Scientist: This site on a siderophore-interacting protein mixes aromatic and aliphatic side chains with charged ones. How does a small helical binder cover the greasy parts without burying polar groups that lack partners?

The target sequence is: MTGTRTAQVIEQKPVYRMFPVEVARVQRLGPSFVRISFSAQCLRTFGAGGHDQRIKLVLPQPGRNLADFPEGPDWYQRWLGLPDEIRPNLRTYTVRAYRCEPAELDVDFVLHGGPGHGGPASNWAATAQPGDEIGLLGPDRPGTGRMWGCEWAPPATASPVIRTWA

The starting 77-residue minibinder is: GESVEEKVERIFNEFVKNEGKGSDDAMLEYLIKEFSKEERAYAVQLFGSLAIMDEIPEKLEKKLARILDRLLKAAKQ

The predicted pose of the binder on its target:
């Protein structure tokens, strides 16, 4: 049931939602690279699109939390209209791997040198610990069978694709 | 038939390709014709999803957001 299945090609554009997740594991891949595995039950409906699937990390402003990210059909307009000091930062990353059992999603991060040199996402990743919380904004496919998109991972030798915008 | 998803993708791609040319009112009127009031909340959610993931230019973001907000309000009419 697992392990040999791949995500089906999805021909329709899914609705995107924010998935509140926690860090399950942090794995150093080298001096400048870390892989973070995120875990949450809500990831069971994550609409994995296979290789090169992109998501946004949702990073609350300092002292704030994920409740600042708007819900409802107008979340985009409301997010865009938030004051700068409240609006969660969104940073694009590529899904490295996805699993349903347990529901997890891996992302590779480039660590930029020294404090204050990276953007908000790389700075967050540099000190992330298991149990830390963050948001993932990405495709949601409720009502699709988990078995159809339950597991996806590129070959272990595939290069991570990491794009950040400061 | 086009599904709601297919209509949204087609219209969004045209909006981006044409750099949002045309009046807000003309685009709103077009969207009202293309989407029934039952479809509009879902369509707005899909448009927002495309806008954020395709990272469209700021001026297009602002124009689209204005029009989508009006489309949702027009569902009350």

Colleague: It starts with helix 3 lying across target V15, Y16, W75 and Y76, and helix 4 beside target Y76, Q77 and L80. All structures and outcomes here are computed, not measured. We compare each variant with the parent, the best design so far.

Scientist: Take S3N with E61I. Binder S3 has no steady contact, while E61 hydrogen-bonds to target Y76 and rests against Y76 and L80. Does the binder attach better?

Colleague: No, it is predicted to attach less well. I61 keeps the packing but cannot form the hydrogen bond, and contacts with target Q12 and Q77 fade. That may explain it, though the two edits are not separated.

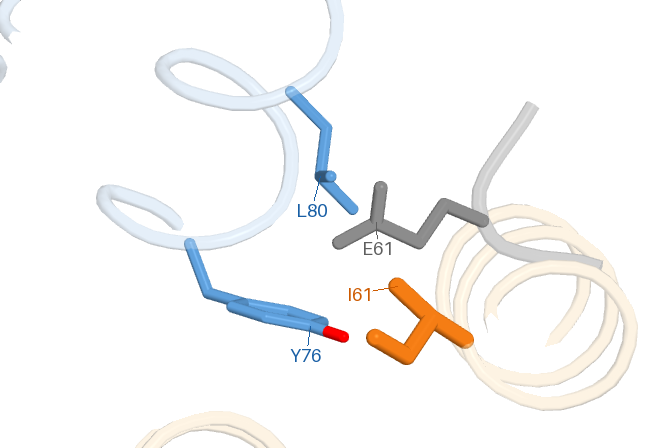
E61I beside target Y76 and L80, with the old side chain gray, the new one orange and target residues blue. Throughout, dashed lines are the polar contacts of just the one model drawn; only those that persist from model to model count as bonds in the text.

Scientist: Next, E6I with D69N. Binder E6 makes no stable contact, and D69 grazes target Q77. Does this variant hold on more tightly?

Colleague: Seemingly yes, by prediction, and it becomes the parent. N69 packs against target Q77 and hydrogen-bonds to it, while I6 stays out of contact. Pairing two amides is a plausible gain, but E6I may contribute indirectly.

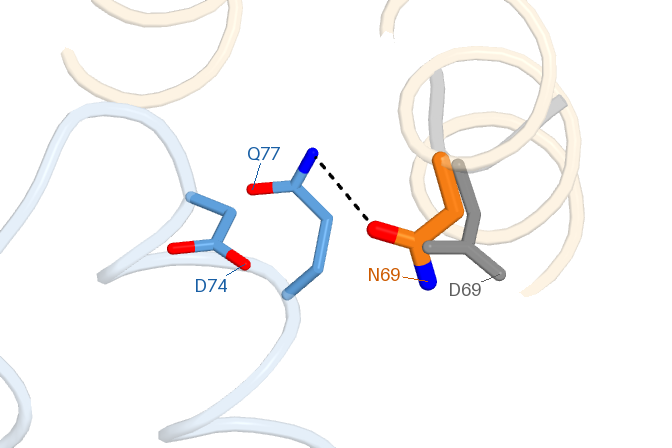
D69N near target D74 and Q77.

Scientist: Binder A51 sits against target Y76. Is A51S a worse binder than the parent?

Colleague: Yes, its predicted binding is far worse. S51 still touches target Y76, so the contacts don't explain it. Perhaps a hydroxyl is costly against that ring, or serine weakens the helix.

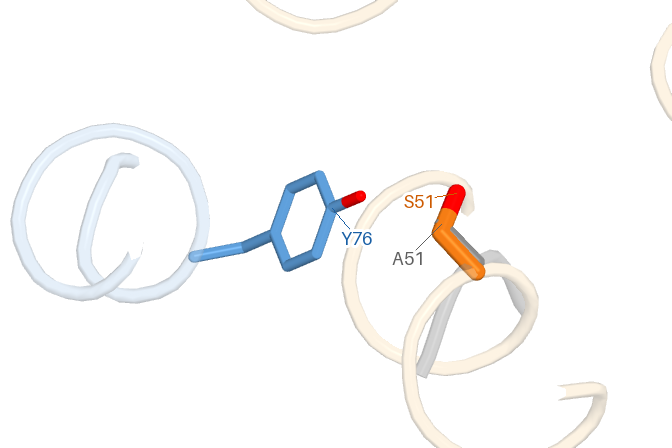
A51S beside target Y76.

Scientist: Judge A51E with L68Q, where binder A51 meets target Y76 and L68 meets target Q77. Does binding drop?

Colleague: Yes, predicted binding drops sharply, and no reliable pose emerges. Both edits make a nonpolar contact polar, and either could be responsible.

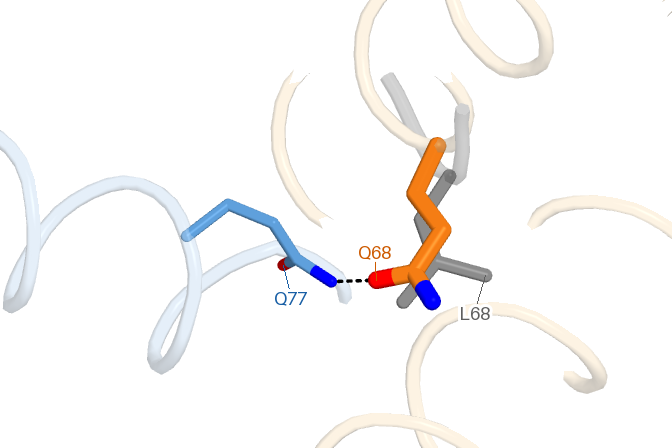
L68Q near target Q77.

Scientist: Binder S49 lies against target Y16 and hydrogen-bonds to its backbone, and A51 touches target Y76. After S49Y with A51Y, is attachment better?

Colleague: No, it is modelled as far weaker, with no dependable placement. A tyrosine may not fit where alanine sat, but the pair leaves each edit's role open.

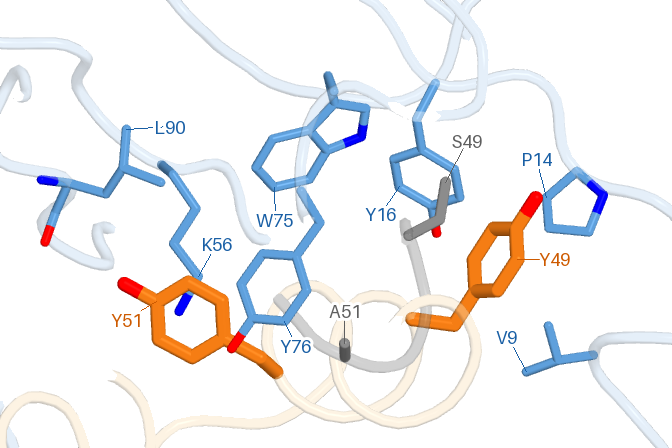
S49Y and A51Y among target residues including Y16, W75 and Y76.

Scientist: Binder L46 leans on target K13 and V15. Does L46D grip more tightly?

Colleague: Seemingly not; its predicted grip loosens greatly. D46 has no lasting contact, and the binder shifts, losing neighbouring contacts with target K13, V15 and P73 as its Q45 finds new ones. A short, charged side chain probably suits the surface by V15 poorly.

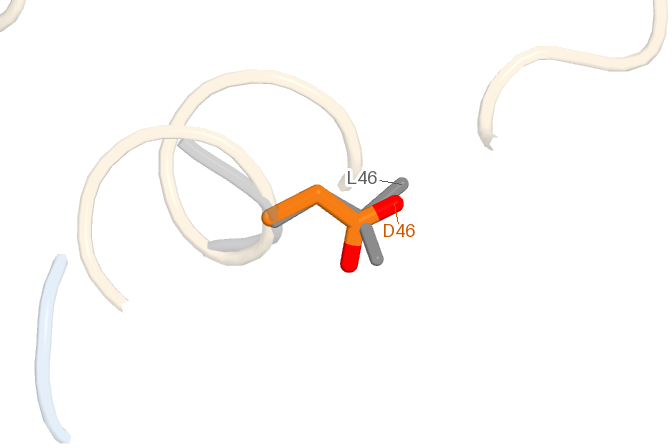
L46D with parent and variant overlaid, and no target residue near enough to draw.

Scientist: Now A41Y with K62N. Binder A41 contacts target P73, and K62 just brushes target L80. Is this a worse binder?

Colleague: Yes, far worse in the prediction. Both new residues keep the same contacts, which leaves the loss unexplained.

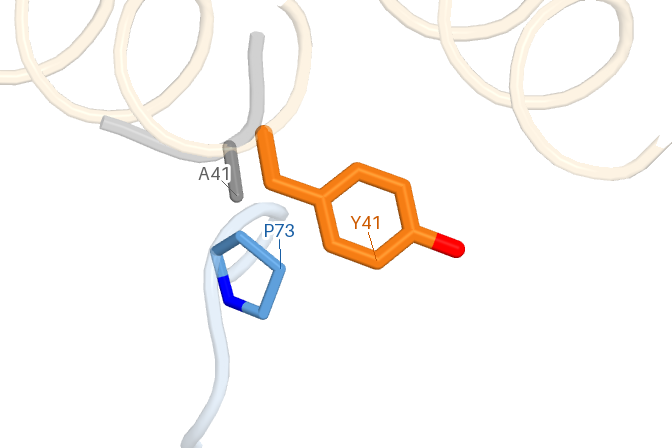
A41Y beside target P73.

Scientist: Judge S49R with E55A. Binder S49 bonds to the backbone of target Y16, and E55 forms a salt bridge with target K56 and a hydrogen bond with T92. Does binding fall?

Colleague: Yes, computed binding falls steeply, and the binder sits differently. R49 finds no steady partner, and A55 touches target R54 instead. Losing an acid while adding a base near target R54 and K56 is probably unfavorable.

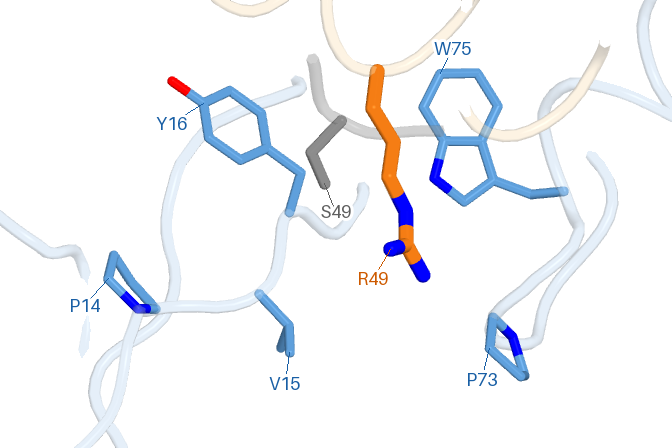
S49R near target V15, Y16 and W75.

Scientist: Consider A65L, L68I and L72I. Binder A65 and L68 rest on target Q77, and L72 skims target D74 and Q77. Does the binder attach better?

Colleague: No, it is expected to attach far less well, and its position is uncertain. Extra bulk at 65 or branching near the backbone at 68 and 72 could disturb how helix 4 lies.

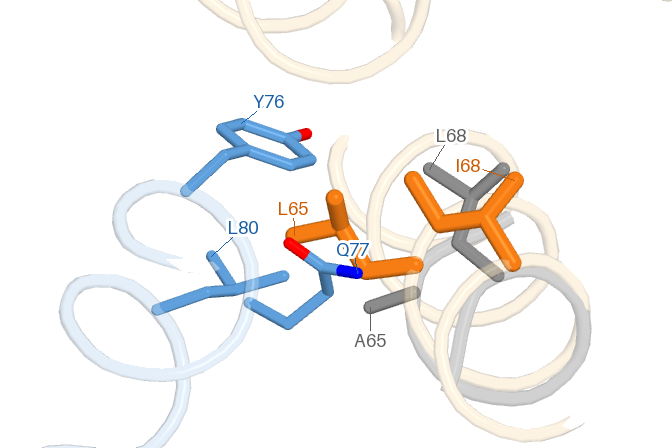
A65L and L68I laid onto the parent's pose, near target Y76, Q77 and L80.

Scientist: Binder Y42 covers target V15, and A51 meets target Y76. Does Y42K with A51I hold on more tightly?

Colleague: Seemingly not; the modelled hold is much looser. K42 loses contact, I51 stays on target Y76, and the binder slides, giving up contacts with target K13, V15 and P73 while gaining others. The larger residue at 51 may push it aside, though Y42K could also matter.

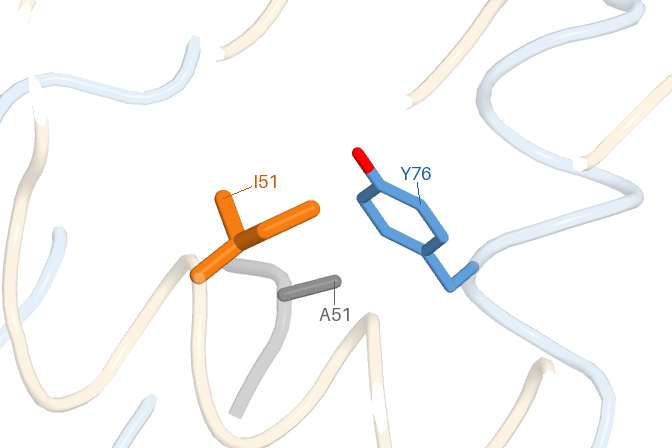
A51I beside target Y76.

Scientist: Binder I52 nestles among target K56, W75, Y76, W79 and L90. Is I52K worse than the parent?

Colleague: Yes, it is predicted to bind far worse, with no credible pose. Lysine would put a positive charge in a largely hydrophobic pocket next to target K56, a likely penalty.

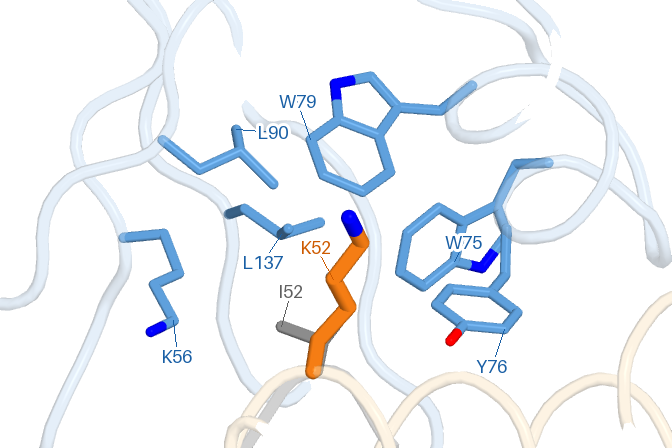
I52K laid onto the parent's pose, among target K56, W75, Y76, W79 and L90.

Scientist: Judge S49W, I52Q and I56V together. Binder S49 bonds to target Y16, I52 fills that pocket, and I56 has no regular contact. Does binding drop?

Colleague: Yes, predicted binding drops. W49 spreads over target Y16, R54, L137 and G138. Q52 keeps the pocket contacts and its backbone bonds to target K56, while V56 stays clear. Contacts around target K13 and V15 also rearrange. Burying a polar amide may outweigh what the ring adds.

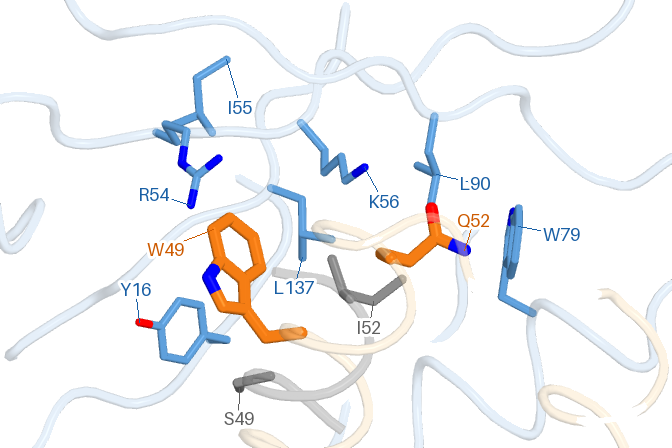
I52Q and S49W among target residues including Y16, K56, W79 and L137.

Scientist: Binder G48 only grazes target W75 and Y76, next to S49 on target Y16. After G48Y with S49T, is attachment better?

Colleague: No, it is computed to be far poorer, without a settled pose. Glycine may let the helix approach closely where a ring cannot fit, though S49T is not ruled out.

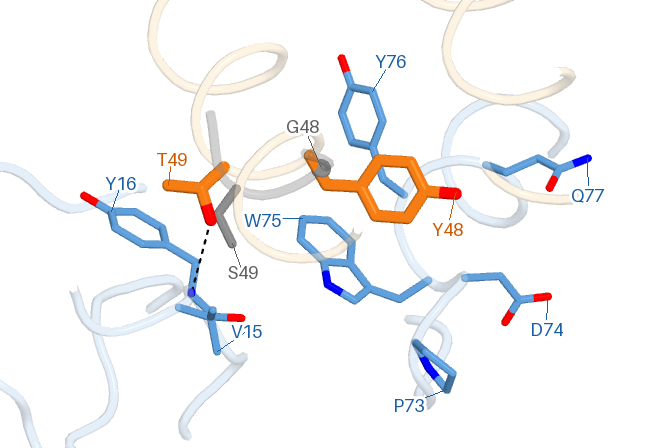
S49T and G48Y near target Y16, W75 and Y76.

Scientist: Binder E61 hydrogen-bonds to target Y76 and touches L80. Does E61F grip more tightly?

Colleague: Seemingly not; the predicted grip is far weaker, and no trustworthy pose appears. Phenylalanine loses the polar group and may be too bulky for this edge of the site.

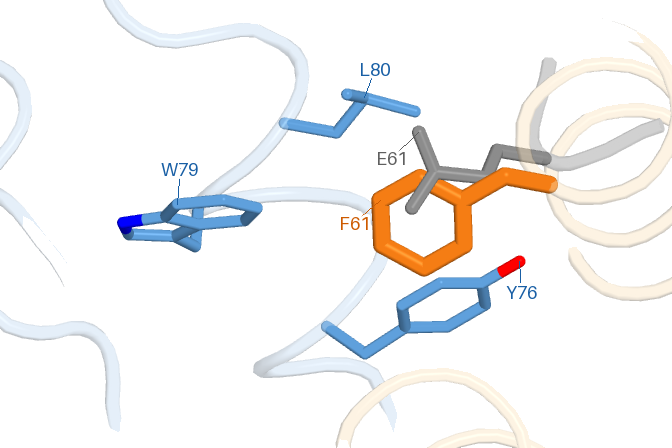
E61F near target Y76, W79 and L80.

Scientist: Take E9R with A65R. Binder E9 forms a salt bridge with target K13, and A65 sits on target Q77. Is the variant a worse binder?

Colleague: Yes, much worse as modelled. The binder adopts another pose, with R9 out of contact and R65 on target W79 and L80. Charge reversal opposite target K13 and crowding at 65 are both plausible causes.

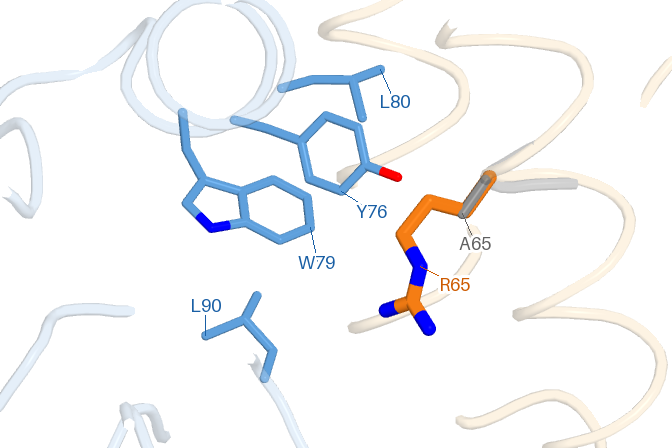
A65R near target Y76, W79 and L80, with parent and variant overlaid.

Scientist: Judge A51V, M53Q and N69Y. Binder A51 touches target Y76, M53 touches target Y16, and N69 bonds to target Q77. Does binding fall?

Colleague: Yes, expected binding falls a long way, and the binder cannot be placed with confidence. Three contacts change at once, so none can be singled out.

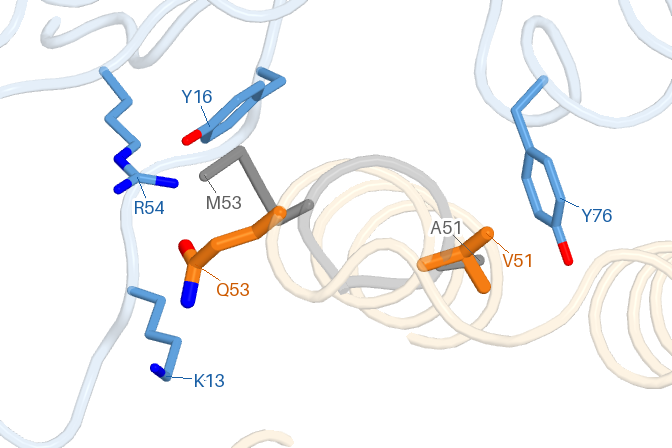
M53Q and A51V near target Y16, R54 and Y76.

Scientist: Binder S49 touches target Y16 and bonds to its backbone. After S49F, does the binder attach better?

Colleague: Yes, it is predicted to attach better, and this becomes the parent. F49 packs against target Y16, R17, W75 and L137. That broad contact apparently outweighs losing the hydrogen bond and the packing of binder Q45 and L46 on target V15. The earlier tyrosine and tryptophan came with other edits, which may have masked a benefit.

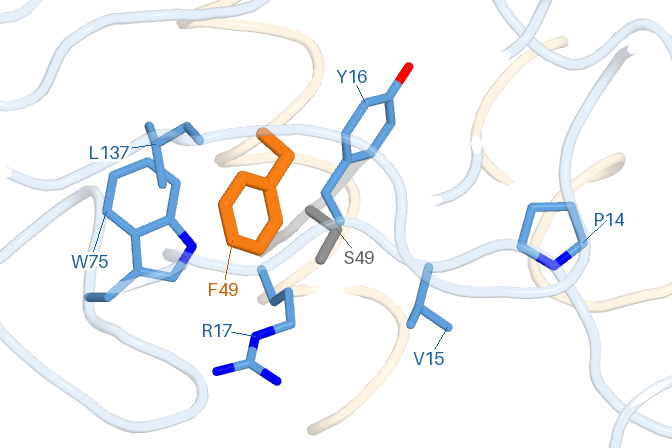
S49F among target Y16, R17, W75 and L137.

Scientist: Consider Q45E, I52V and E61Q. Binder Q45 touches target P73 and its backbone bonds to target W75, I52 occupies the pocket, and E61 rests on target Y76 and L80. Is the hold tighter?

Colleague: Seemingly yes, in the prediction, so all three carry forward. E45 keeps its contacts, V52 stays in the pocket but loses target W79 and a backbone bond to K56, and Q61 hardly reaches the target. The contacts don't explain the gain. Added negative charge at 45 may suit nearby basic residues, but no edit is isolated.

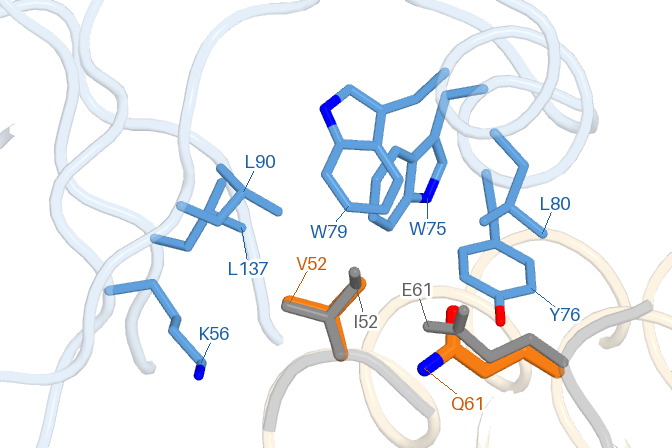
I52V and E61Q near target K56, W75, Y76, L80 and L90.

Scientist: Which design comes out best overall?

Colleague: That last variant, carrying E6I, Q45E, S49F, I52V, E61Q and D69N. It is predicted to bind far better than the start, with a confidently modelled interface.

Its sequence is: GESVEIKVERIFNEFVKNEGKGSDDAMLEYLIKEFSKEERAYAVELFGFLAVMDEIPEKLQKKLARILNRLLKAAKQ

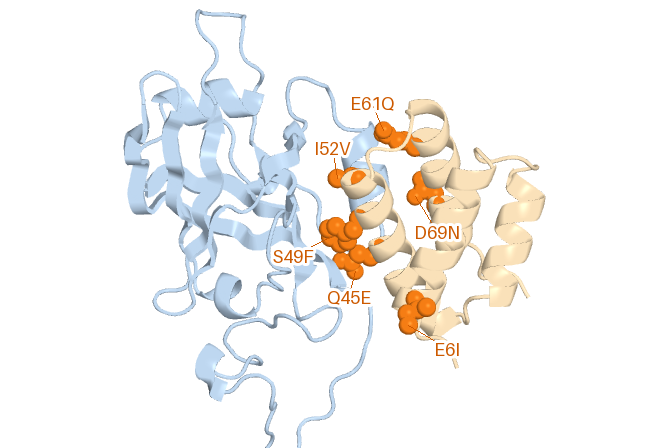
The final complex, with the target pale blue, the binder pale orange and side chains that differ from the start as orange spheres.

Scientist: So what does this target want from a binder?

Colleague: The predictions favor a nonpolar centre on helix 3: phenylalanine at 49 against target Y16 and W75, alanine at 51 against target Y76, and valine or isoleucine at 52 in the pocket by target L90. Around it, the best design keeps binder M53 on target Y16, acids at 9 and 55 for target K13 and K56, and A65, L68 and N69 along target Q77, though these rest on less direct evidence.

The predictions disfavor lysine at 52, aspartate at 46, phenylalanine at 61 and even serine at 51. Bulk at 41, 48, 51 or 65 also looks risky, although it appears only alongside other edits.